The target is the DUF7683 domain-containing protein from Emticicia.

Target sequence: MEEVQRIIAYYNKESEDLVGEYPINLSLDILNTIFVPSPEDDIHLYFVYEIKENQATVLKKYTNIEFDFSNYSYFLECYNVSS

Starting nanobody, numbered sequentially along the chain: QVQLQESGGGLVAAGGSLRLSCAASGNIRTFHVMGWYRQAPGKERELVASIFHRGTTNYADSVKGRFTISRDNAKNTVYLAMASLKPEDTAVYYCAAGLSALILEDDVTEDDFNYWGQGTQVTVSS

Folding the sequences together gives this model.
Amino acid sequence: MEEVQRIIAYYNKESEDLVGEYPINLSLDILNTIFVPSPEDDIHLYFVYEIKENQATVLKKYTNIEFDFSNYSYFLECYNVSS
Amino acid sequence: QVQLQESGGGLVAAGGSLRLSCAASGNIRTFHVMGWYRQAPGKERELVASIFHRGTTNYADSVKGRFTISRDNAKNTVYLAMASLKPEDTAVYYCAAGLSALILEDDVTEDDFNYWGQGTQVTVSS
């Protein structure tokens, strides 16, 4: 069984360079209320998902992240954790 | 459903250059990996270059130093700049995209790619 780490990564809007990341520990049940699997068979949200203002509004309830969409783009990302 | 369309192939003299483009119908910032494969007549298809969501690039040894993969996220397009072309580079070149973050950057296989283009022919004459 694969273990995963989910993160919110943010990138400079102009250069598109990775600026930083926030590890998150939210259940799939919560994440599926925020993100719609795309394609629809990505029910475990393994793919990359852009976070826009509507997702951020809900994510603020579970995280201490201060979103700044003027300067950054944000993505929900998922990575394998080595055992 | 994502569609990938290659362009920029053609006939070029040895030592010449070409730039292939791959236009995607979806947001390429949500793909974990995009890559270029090629298949010469009678040969197995091989991964030539790949670019990952965070910007890491990898190349086949046979093209290192001559080929460059890049992307323009605003245009949803991935490019393969090919320089110092040799007759052995003659092949159909395919663009491919993989969605899952479980794809390992150092162990990419054909089965990791969800979407494939139709291919564009590159012919290098001596």
């Amino acid at each position: 069984m694969e273990e995963v780490q989910r993160i919110i990564a943010y990138y400079n809007k102009e250069s598109e360079d990775l600026v930083g990341e926030y590890p998150i520990n939210l259940s799939l049940d919560i994440l599926n209320t925020i993100f719609v699997p795309s394609p629809e068979d990505d029910i475990h949200l393994y793919f990359v998902y852009e976070i826009k203002e509507n997702q951020a509004t809900v994510l603020k309830k579970y995280t201490n992240i201060e979103f700044d969409f003027s300067n950054y783009s944000y993505f929900l990302e998922c990575y394998n954790v080595s055992s | 459903q994502v569609q990938l369309q290659e362009s920029g192939g053609g006939l070029v003299a040895a030592g010449g250059s070409l730039r292939l483009s791959c236009a995607a119908s979806g947001n390429i910032r949500t793909f974990h990996v995009m890559g270029w494969y090629r298949q010469a007549p009678g040969k197995e298809r091989e991964l030539v270059a790949s670019i990952f969501h965070r910007g890491t690039t990898n190349y086949a040894d046979s093209v290192k130093g001559r080929f460059t993969i890049s992307r323009d996220n605003a245009k949803n397009t991935v490019y393969l700049a090919m320089a110092s072309l040799k007759p052995e580079d003659t092949a159909v070149y395919y663009c491919a995209a993989g969605l899952s973050a479980l794809i390992l950057e150092d162990d990419v296989t054909e089965d990791d790619f969800n979407y494939w283009g139709q291919g564009t022919q590159v012919t290098v004459s001596s």

The binding outcomes below are judged from predicted structures, so structures and outcomes alike are computed, not measured.

Following Arg54Tyr, this mutant is predicted to bind the target more weakly. Arg54 sits in CDR2, the second of the nanobody's three binding loops. In the parent sequence it forms salt bridges with the target's Glu21 and Glu77, hydrogen-bonds to Tyr79, and lies against Leu18 and Tyr79. The model gives Tyr54 no dependable placement, so its own contacts cannot be read. A likely reason for the loss is charge: tyrosine is large and partly polar, but it has no positive charge to offer two glutamates. The parent sequence stays as it was.

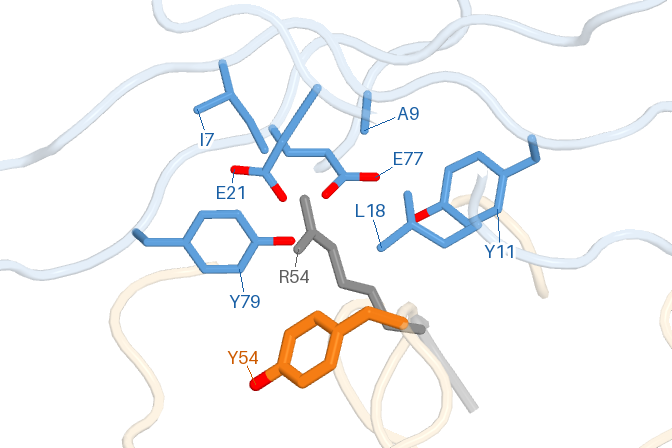
Arg54Tyr, with the old side chain in gray, the new one in orange and target residues including Glu21, Glu77 and Tyr79 in blue. These views use one predicted model apiece and draw its polar contacts as dashes; the text counts only contacts that most of the models share.

The second mutant carries four mutations, Arg29Lys, Thr30Asn, Arg54Ser and Leu104Tyr, and together they seem to hurt binding badly, according to the prediction. In the parent sequence, Arg29 of CDR1 rests on the target's Phe75, while Thr30 makes only slight contact with Val48. Arg54 holds the salt bridges to Glu21 and Glu77, and Leu104 of CDR3 grazes Asn80. None of the four new residues is placed reliably. Serine is short and uncharged, so losing the Arg54 salt bridges probably contributes, but the shares of the four mutations cannot be separated.

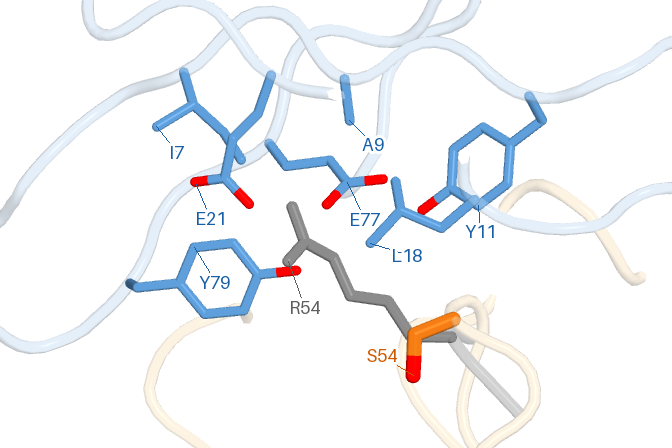
Arg54Ser, one of the four mutations, shown near the target's Leu18, Glu21, Glu77 and Tyr79.

The outcome of Arg54Asn, made alone, is a complex that the model expects to be strongly destabilized. The parent sequence still has Arg54 between the target's Glu21 and Glu77, with Tyr79 and Leu18 close by. Asparagine can hydrogen-bond, but it is shorter than arginine and neutral. Polarity without charge therefore seems a poor substitute here, although the uncertain pose shows no replacement contacts that could test the idea.

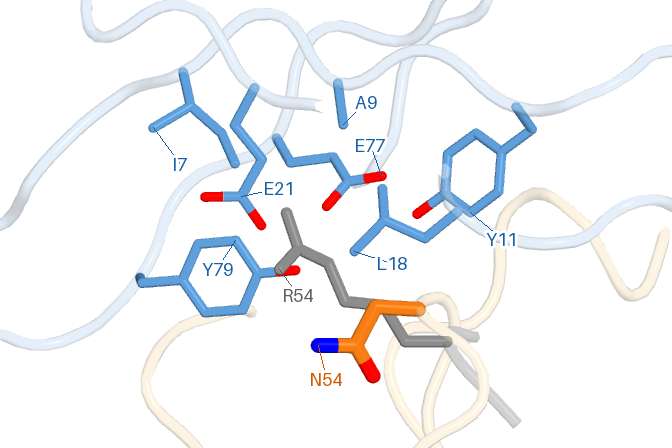
Arg54Asn, shown with the target's Leu18, Glu21, Glu77 and Tyr79.

The binder is next changed by Arg54Pro, and what follows for predicted binding is severe impairment. The same salt bridges to the target's Glu21 and Glu77 are at stake, along with the hydrogen bond to Tyr79. Proline has neither a charge nor a polar side-chain group, so it can replace none of these interactions. That is the simplest inference, since the mutant's interface is not modelled with any certainty.

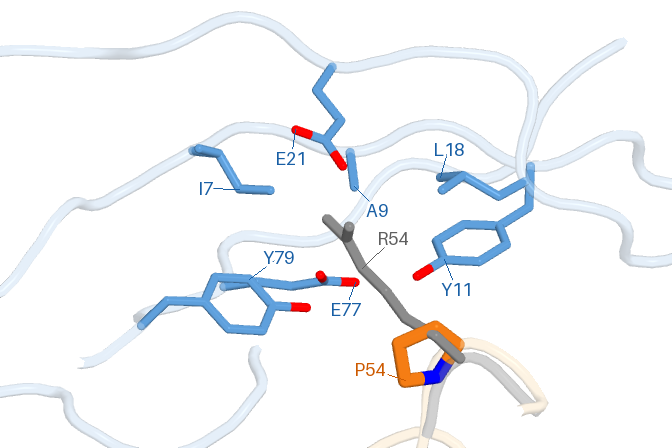
Arg54Pro, shown with the target's Leu18, Glu21, Glu77 and Tyr79.

Following Arg29Ile, the mutant is predicted to bind the target more weakly. In the parent sequence, Arg29 in CDR1 lies against the target's Phe75. Isoleucine is hydrophobic, so it might look like a natural partner for phenylalanine, yet the model finds no settled position for it. One possible reason is shape: the flat end of an arginine can stack on an aromatic ring, whereas a branched aliphatic chain cannot do so in the same way.

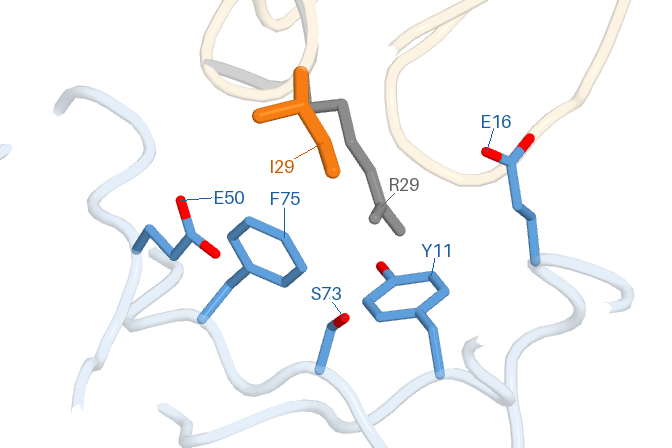
Arg29Ile, shown with the target's Tyr11, Glu16, Glu50 and Phe75.

The next mutant combines Arg54Phe, Ser100Ala, Leu102Ile and Tyr115Glu, and the set seems to hurt binding in the prediction. Arg54 brings its usual salt bridges and hydrogen bond. The other three residues are in CDR3: Ser100 touches the target's Phe47, Leu102 sits against Glu2 and Tyr46, and Tyr115 comes only lightly near Pro39. The mutant's contacts are too uncertain to interpret. Phenylalanine, like the other replacements tried at position 54, leaves Glu21 and Glu77 without a positive partner, but the other three mutations may share the blame.

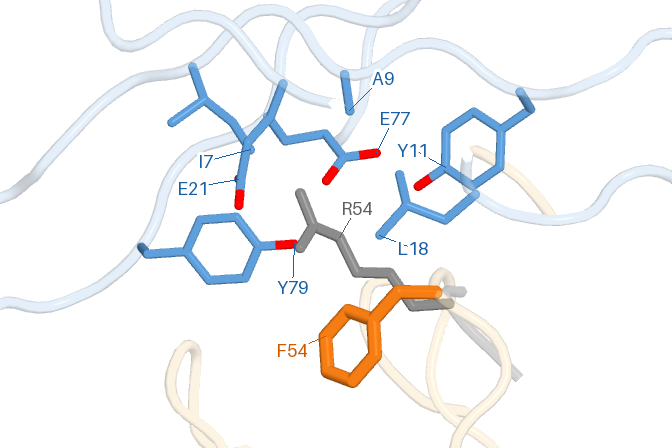
Arg54Phe, one of the four mutations, shown with the target's Leu18, Glu21, Glu77 and Tyr79.

The outcome of Leu99Arg is a complex with the target that is predicted to be more stable. Leu99, in CDR3, sits against the target's Pro39 and Phe47. Arg99 keeps the contact with Phe47 but gives up the one with Pro39. Elsewhere, the binder's His32 settles against Val48, while Ser100 loses its contact with Phe47. These exchanges do not fully explain the gain. The new positive charge may suit the acidic stretch that follows Pro39 in the target, though no salt bridge is modelled there. Arg99 is carried forward, and the parent sequence now includes it.

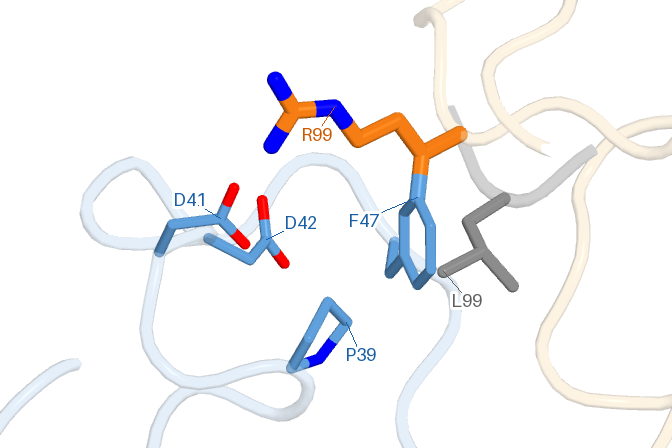
Leu99Arg, shown with the target's Pro39, Asp41, Asp42 and Phe47.

The binder is then changed by Thr30Ile, His32Arg, His53Arg and Arg99Leu together, and what follows for predicted binding is severe impairment. In the parent sequence, the side chain of His32 hydrogen-bonds to the backbone of the target's Tyr46 and touches Val48. His53, in CDR2, hydrogen-bonds to Tyr11 and Glu77 and nestles against Val48, Phe75 and Glu77. Thr30 has only a faint contact with Val48, and Arg99 rests on Phe47. The new residues have no trustworthy placement. Arg99Leu reverses the mutation just carried forward, which probably costs something, but the effects of the other three cannot be told apart.

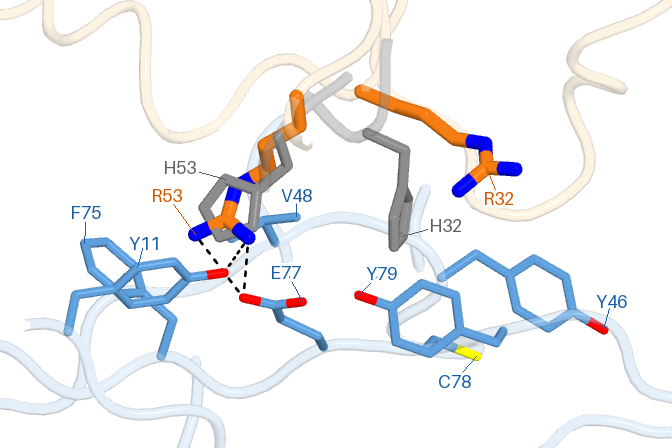
His32Arg and His53Arg, shown with the target's Tyr11, Tyr46, Phe75 and Glu77.

Following Phe31Thr, Ala101Lys, Ile103Leu and Tyr115Gly, the mutant is predicted to bind the target much more weakly. Ala101 lies against the target's Cys78, and its CDR3 neighbor Ile103 against Asn80. Phe31 and Tyr115 have only marginal contacts, with Val48 and Pro39 respectively. The mutant's interface is not clearly resolved. Lysine is long and charged where alanine is small and neutral, so crowding at position 101 is a reasonable suspicion, but no single mutation can be held responsible.

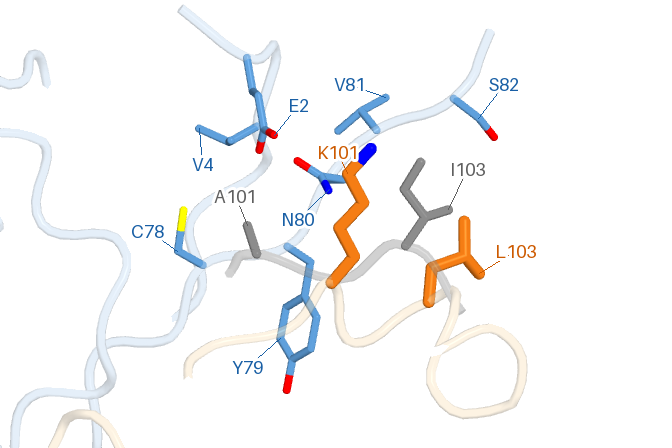
Ala101Lys and Ile103Leu, laid onto the earlier design's pose near the target's Val4, Cys78 and Asn80.

The next mutant has a single mutation, His32Phe, which seems to hurt binding in the model. Here the new contacts can be read. Histidine's hydrogen bond to the backbone of the target's Tyr46 disappears, as does its contact with Val48. Phe32 leans on Tyr79 instead, and the binder's Ser100 touches Phe47 again. The likely reason is that phenylalanine cannot form a side-chain hydrogen bond, and the new aromatic contact does not make up for it.

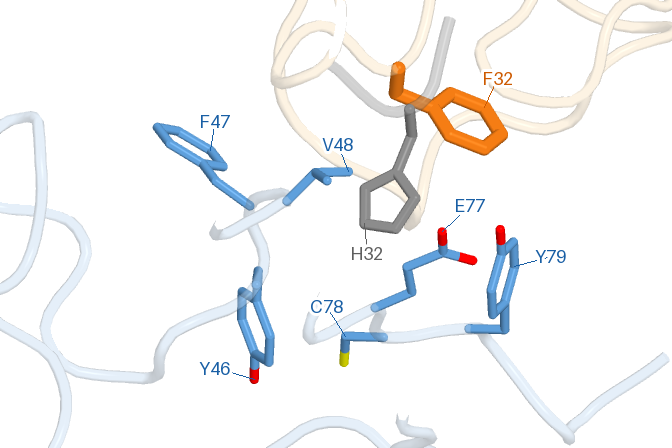
His32Phe, shown with the target's Tyr46, Val48 and Tyr79.

The outcome of Leu102Phe is a complex that the prediction leaves essentially unchanged in stability. In the parent sequence, Leu102 forms a backbone-to-backbone hydrogen bond with the target's Asn80. In the mutant that bond is no longer seen, but the larger Phe102 spreads over Glu2, Val4, Tyr46 and Asn80. The wider contact may roughly offset the lost hydrogen bond. With no predicted gain, the mutation is not carried forward, and Leu102 remains in the parent sequence.

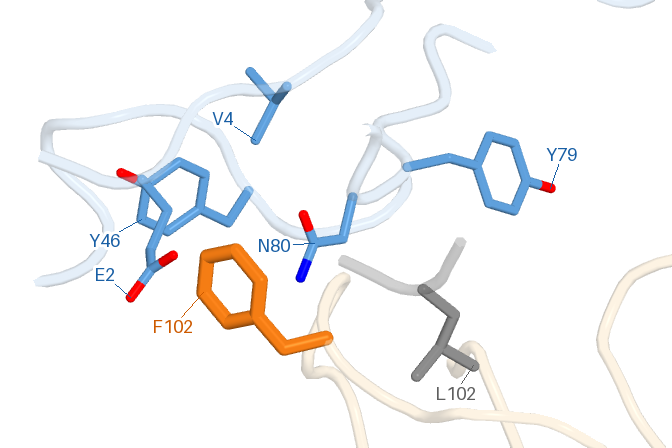
Leu102Phe, shown with the target's Glu2, Val4, Tyr46 and Asn80.

The binder is now changed by Arg54Val, Leu102Ile, Ile103Thr and Tyr115Trp, and what follows for predicted binding is severe impairment. The parent residues at stake are Arg54, with its salt bridges to the target's Glu21 and Glu77; Leu102 and Ile103, both at Asn80; and Tyr115, lightly placed near Pro39. No replacement contact is modelled reliably. Valine removes the positive charge at position 54, which fits the other losses there, but the CDR3 mutations could also contribute.

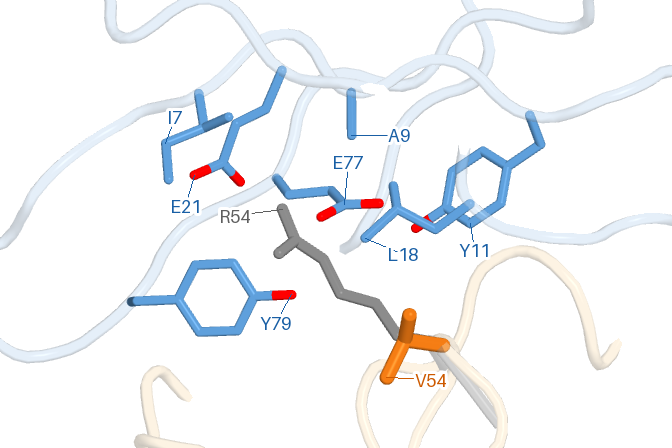
Arg54Val, laid onto the earlier design's pose near the target's Leu18, Glu21, Glu77 and Tyr79.

Following Thr30Ile, His32Gly, Arg99Leu and Thr109Ser, the mutant is expected to bind the target more weakly. Ile30 makes a fuller contact with the target's Val48 than threonine did, and Leu99 touches both Pro39 and Phe47. The binder's Leu102 also gains contacts with Cys78 and Tyr79. Gly32, however, has no lasting contact with the target, and position 109 has none before or after. Glycine has no side chain with which to replace histidine's hydrogen bond to Tyr46, a plausible part of the loss, though Arg99Leu may matter as well.

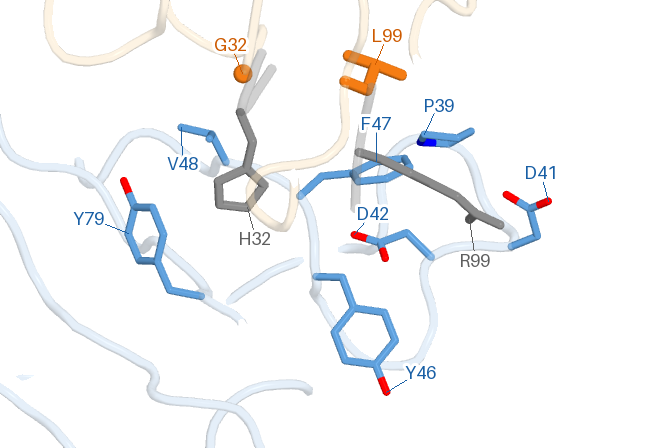
His32Gly and Arg99Leu, shown with the target's Pro39, Tyr46, Phe47 and Val48.

The next mutant combines Arg29His, His32Arg, Ser100Thr and Leu102Phe, and the set seems to help binding greatly, as predicted. His29 touches the target's Tyr11 as well as Phe75. The side chain of Arg32 hydrogen-bonds to the backbone of both Tyr46 and Cys78 and still meets Val48. Thr100 skims Phe47, and Phe102 covers Tyr46, Cys78, Tyr79 and Asn80. Elsewhere in the binder, the side chain of Arg99 gains a hydrogen bond to the backbone of Val48, and the backbone of Asn73 gains one to Glu16. There are costs: Arg54 loses its packing against Tyr79, and Asp72 comes near the like-charged Glu16. The added hydrogen bonds and aromatic contacts probably outweigh these, but the gain belongs to the set, not to any one mutation. All four are carried forward alongside Arg99.

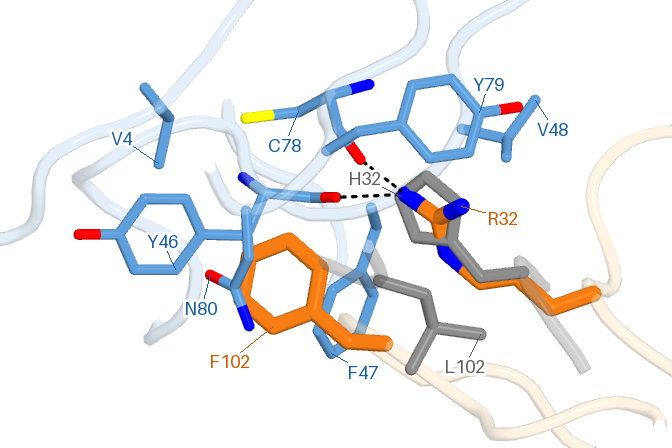
His32Arg and Leu102Phe, shown with the target's Tyr46, Val48, Cys78, Tyr79 and Asn80.

The outcome of Thr30Ser, Arg32Phe, Thr100Ser and Phe102Leu together is a complex with the target that is predicted to be far less stable. Ser30 and Ser100 keep the same faint contacts as the threonines they replace. Leu102 still meets the target's Tyr46, Cys78 and Asn80 but loses Tyr79, which the binder's Arg54 touches once more. Phe32 has no stable contact with the target, so both of Arg32's hydrogen bonds, to Tyr46 and Cys78, are gone. Their loss is the clearest candidate for the cause, although Phe102Leu may add to it.

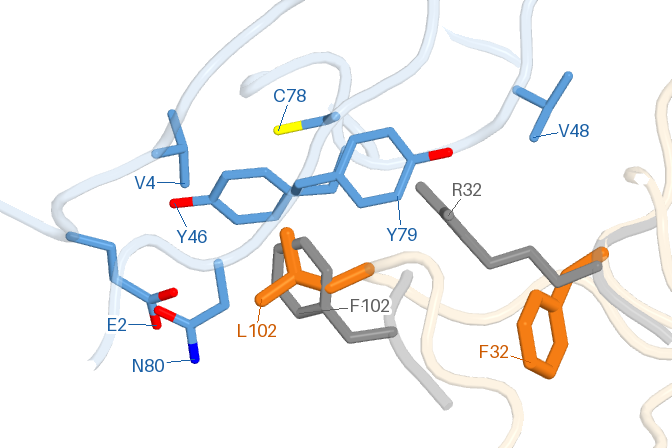
Arg32Phe and Phe102Leu, shown with the target's Tyr46, Val48, Cys78 and Tyr79.

The binder is changed by His29Leu alone, and what follows for predicted binding is severe impairment. Leu29 still lies against the target's Phe75 but no longer reaches Tyr11, while the binder's Arg54 regains its contact with Tyr79. Histidine is aromatic and polar and leucine is neither, which may make leucine a poorer neighbor for two aromatic residues. Even so, the size of the drop is more than these few contact changes readily explain.

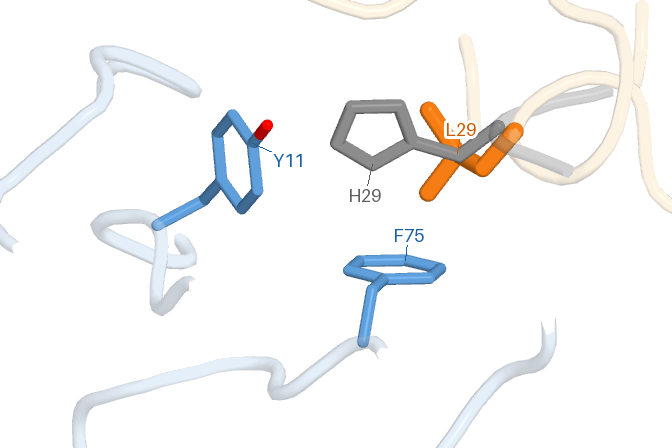
His29Leu, shown with the target's Tyr11 and Phe75.

Following His53Phe, Arg99Pro, Thr100Val and Ala101Met, the mutant is predicted to bind the target much more weakly. In the parent sequence, His53 hydrogen-bonds to the target's Tyr11 and Glu77 and sits among Tyr11, Val48, Phe75 and Glu77. The side chain of Arg99 hydrogen-bonds to the backbone of Ser38 and Val48 and rests on Phe47, which Ala101 also meets and Thr100 only brushes. The mutant's contacts cannot be read with confidence. Phenylalanine and proline cannot supply the side-chain hydrogen bonds of the residues they replace, a probable but not separable part of the loss.

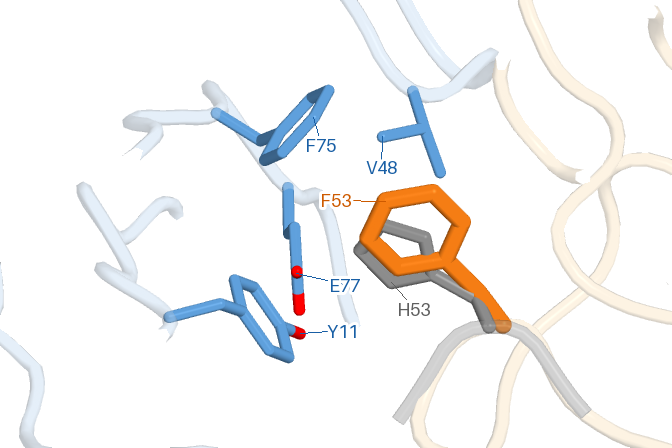
His53Phe, shown with the target's Tyr11, Val48, Phe75 and Glu77.

The best design overall is therefore the starting nanobody with Leu99Arg, Arg29His, His32Arg, Ser100Thr and Leu102Phe, and its predicted binding is far stronger than at the start: QVQLQESGGGLVAAGGSLRLSCAASGNIHTFRVMGWYRQAPGKERELVASIFHRGTTNYADSVKGRFTISRDNAKNTVYLAMASLKPEDTAVYYCAAGRTAFILEDDVTEDDFNYWGQGTQVTVSS

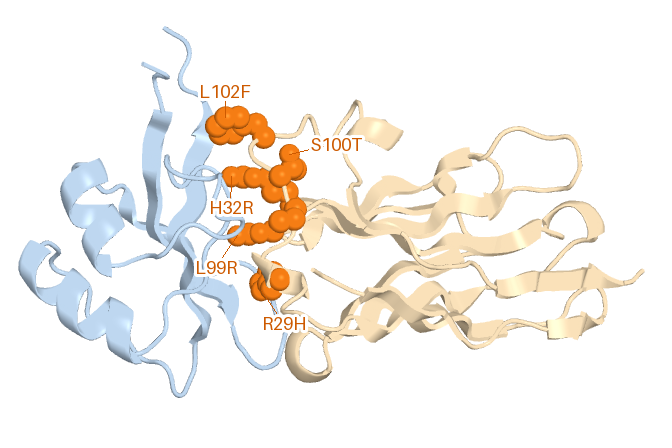
The whole final complex, with the target in pale blue, the binder in pale orange and the side chains that differ from the start as orange spheres.

What this target wants from a binder, as far as the predictions show, is positive charge and hydrogen bonding around a partly aromatic surface. The firmest lesson is at position 54, where arginine meets the target's Glu21 and Glu77. Tyrosine, asparagine and proline each lower predicted binding on their own, and no mutant lacking this arginine does well. Keep it, and avoid neutral replacements, even large or polar ones.

Position 32 favors a side chain that can hydrogen-bond to the target's backbone at Tyr46 and, with arginine, at Cys78. Phenylalanine alone is worse than histidine. Arginine belongs to the best set, but also to one poor combination, so its separate contribution is unproven. At position 29, beside Tyr11 and Phe75, the predictions favor histidine over leucine in the final design; isoleucine also falls short of the original arginine. Aliphatic side chains are best avoided there.

At position 99, arginine is better than leucine in a direct comparison, and it ends up reaching the backbone of Ser38 and Val48 while resting on Phe47. Histidine at position 53 is worth keeping for its contacts with Tyr11 and Glu77, though it was replaced only in combinations. The same doubt applies to small Ala101, where lysine and methionine appear only in losing sets. Phenylalanine at position 102 is neutral alone and useful, at most, in the right company. Finally, the framework offers Arg71 for a salt bridge with Glu16 and Asn73 for hydrogen bonds to it, while Asp72 places a like charge nearby, so extra negative charge at that edge is a risk.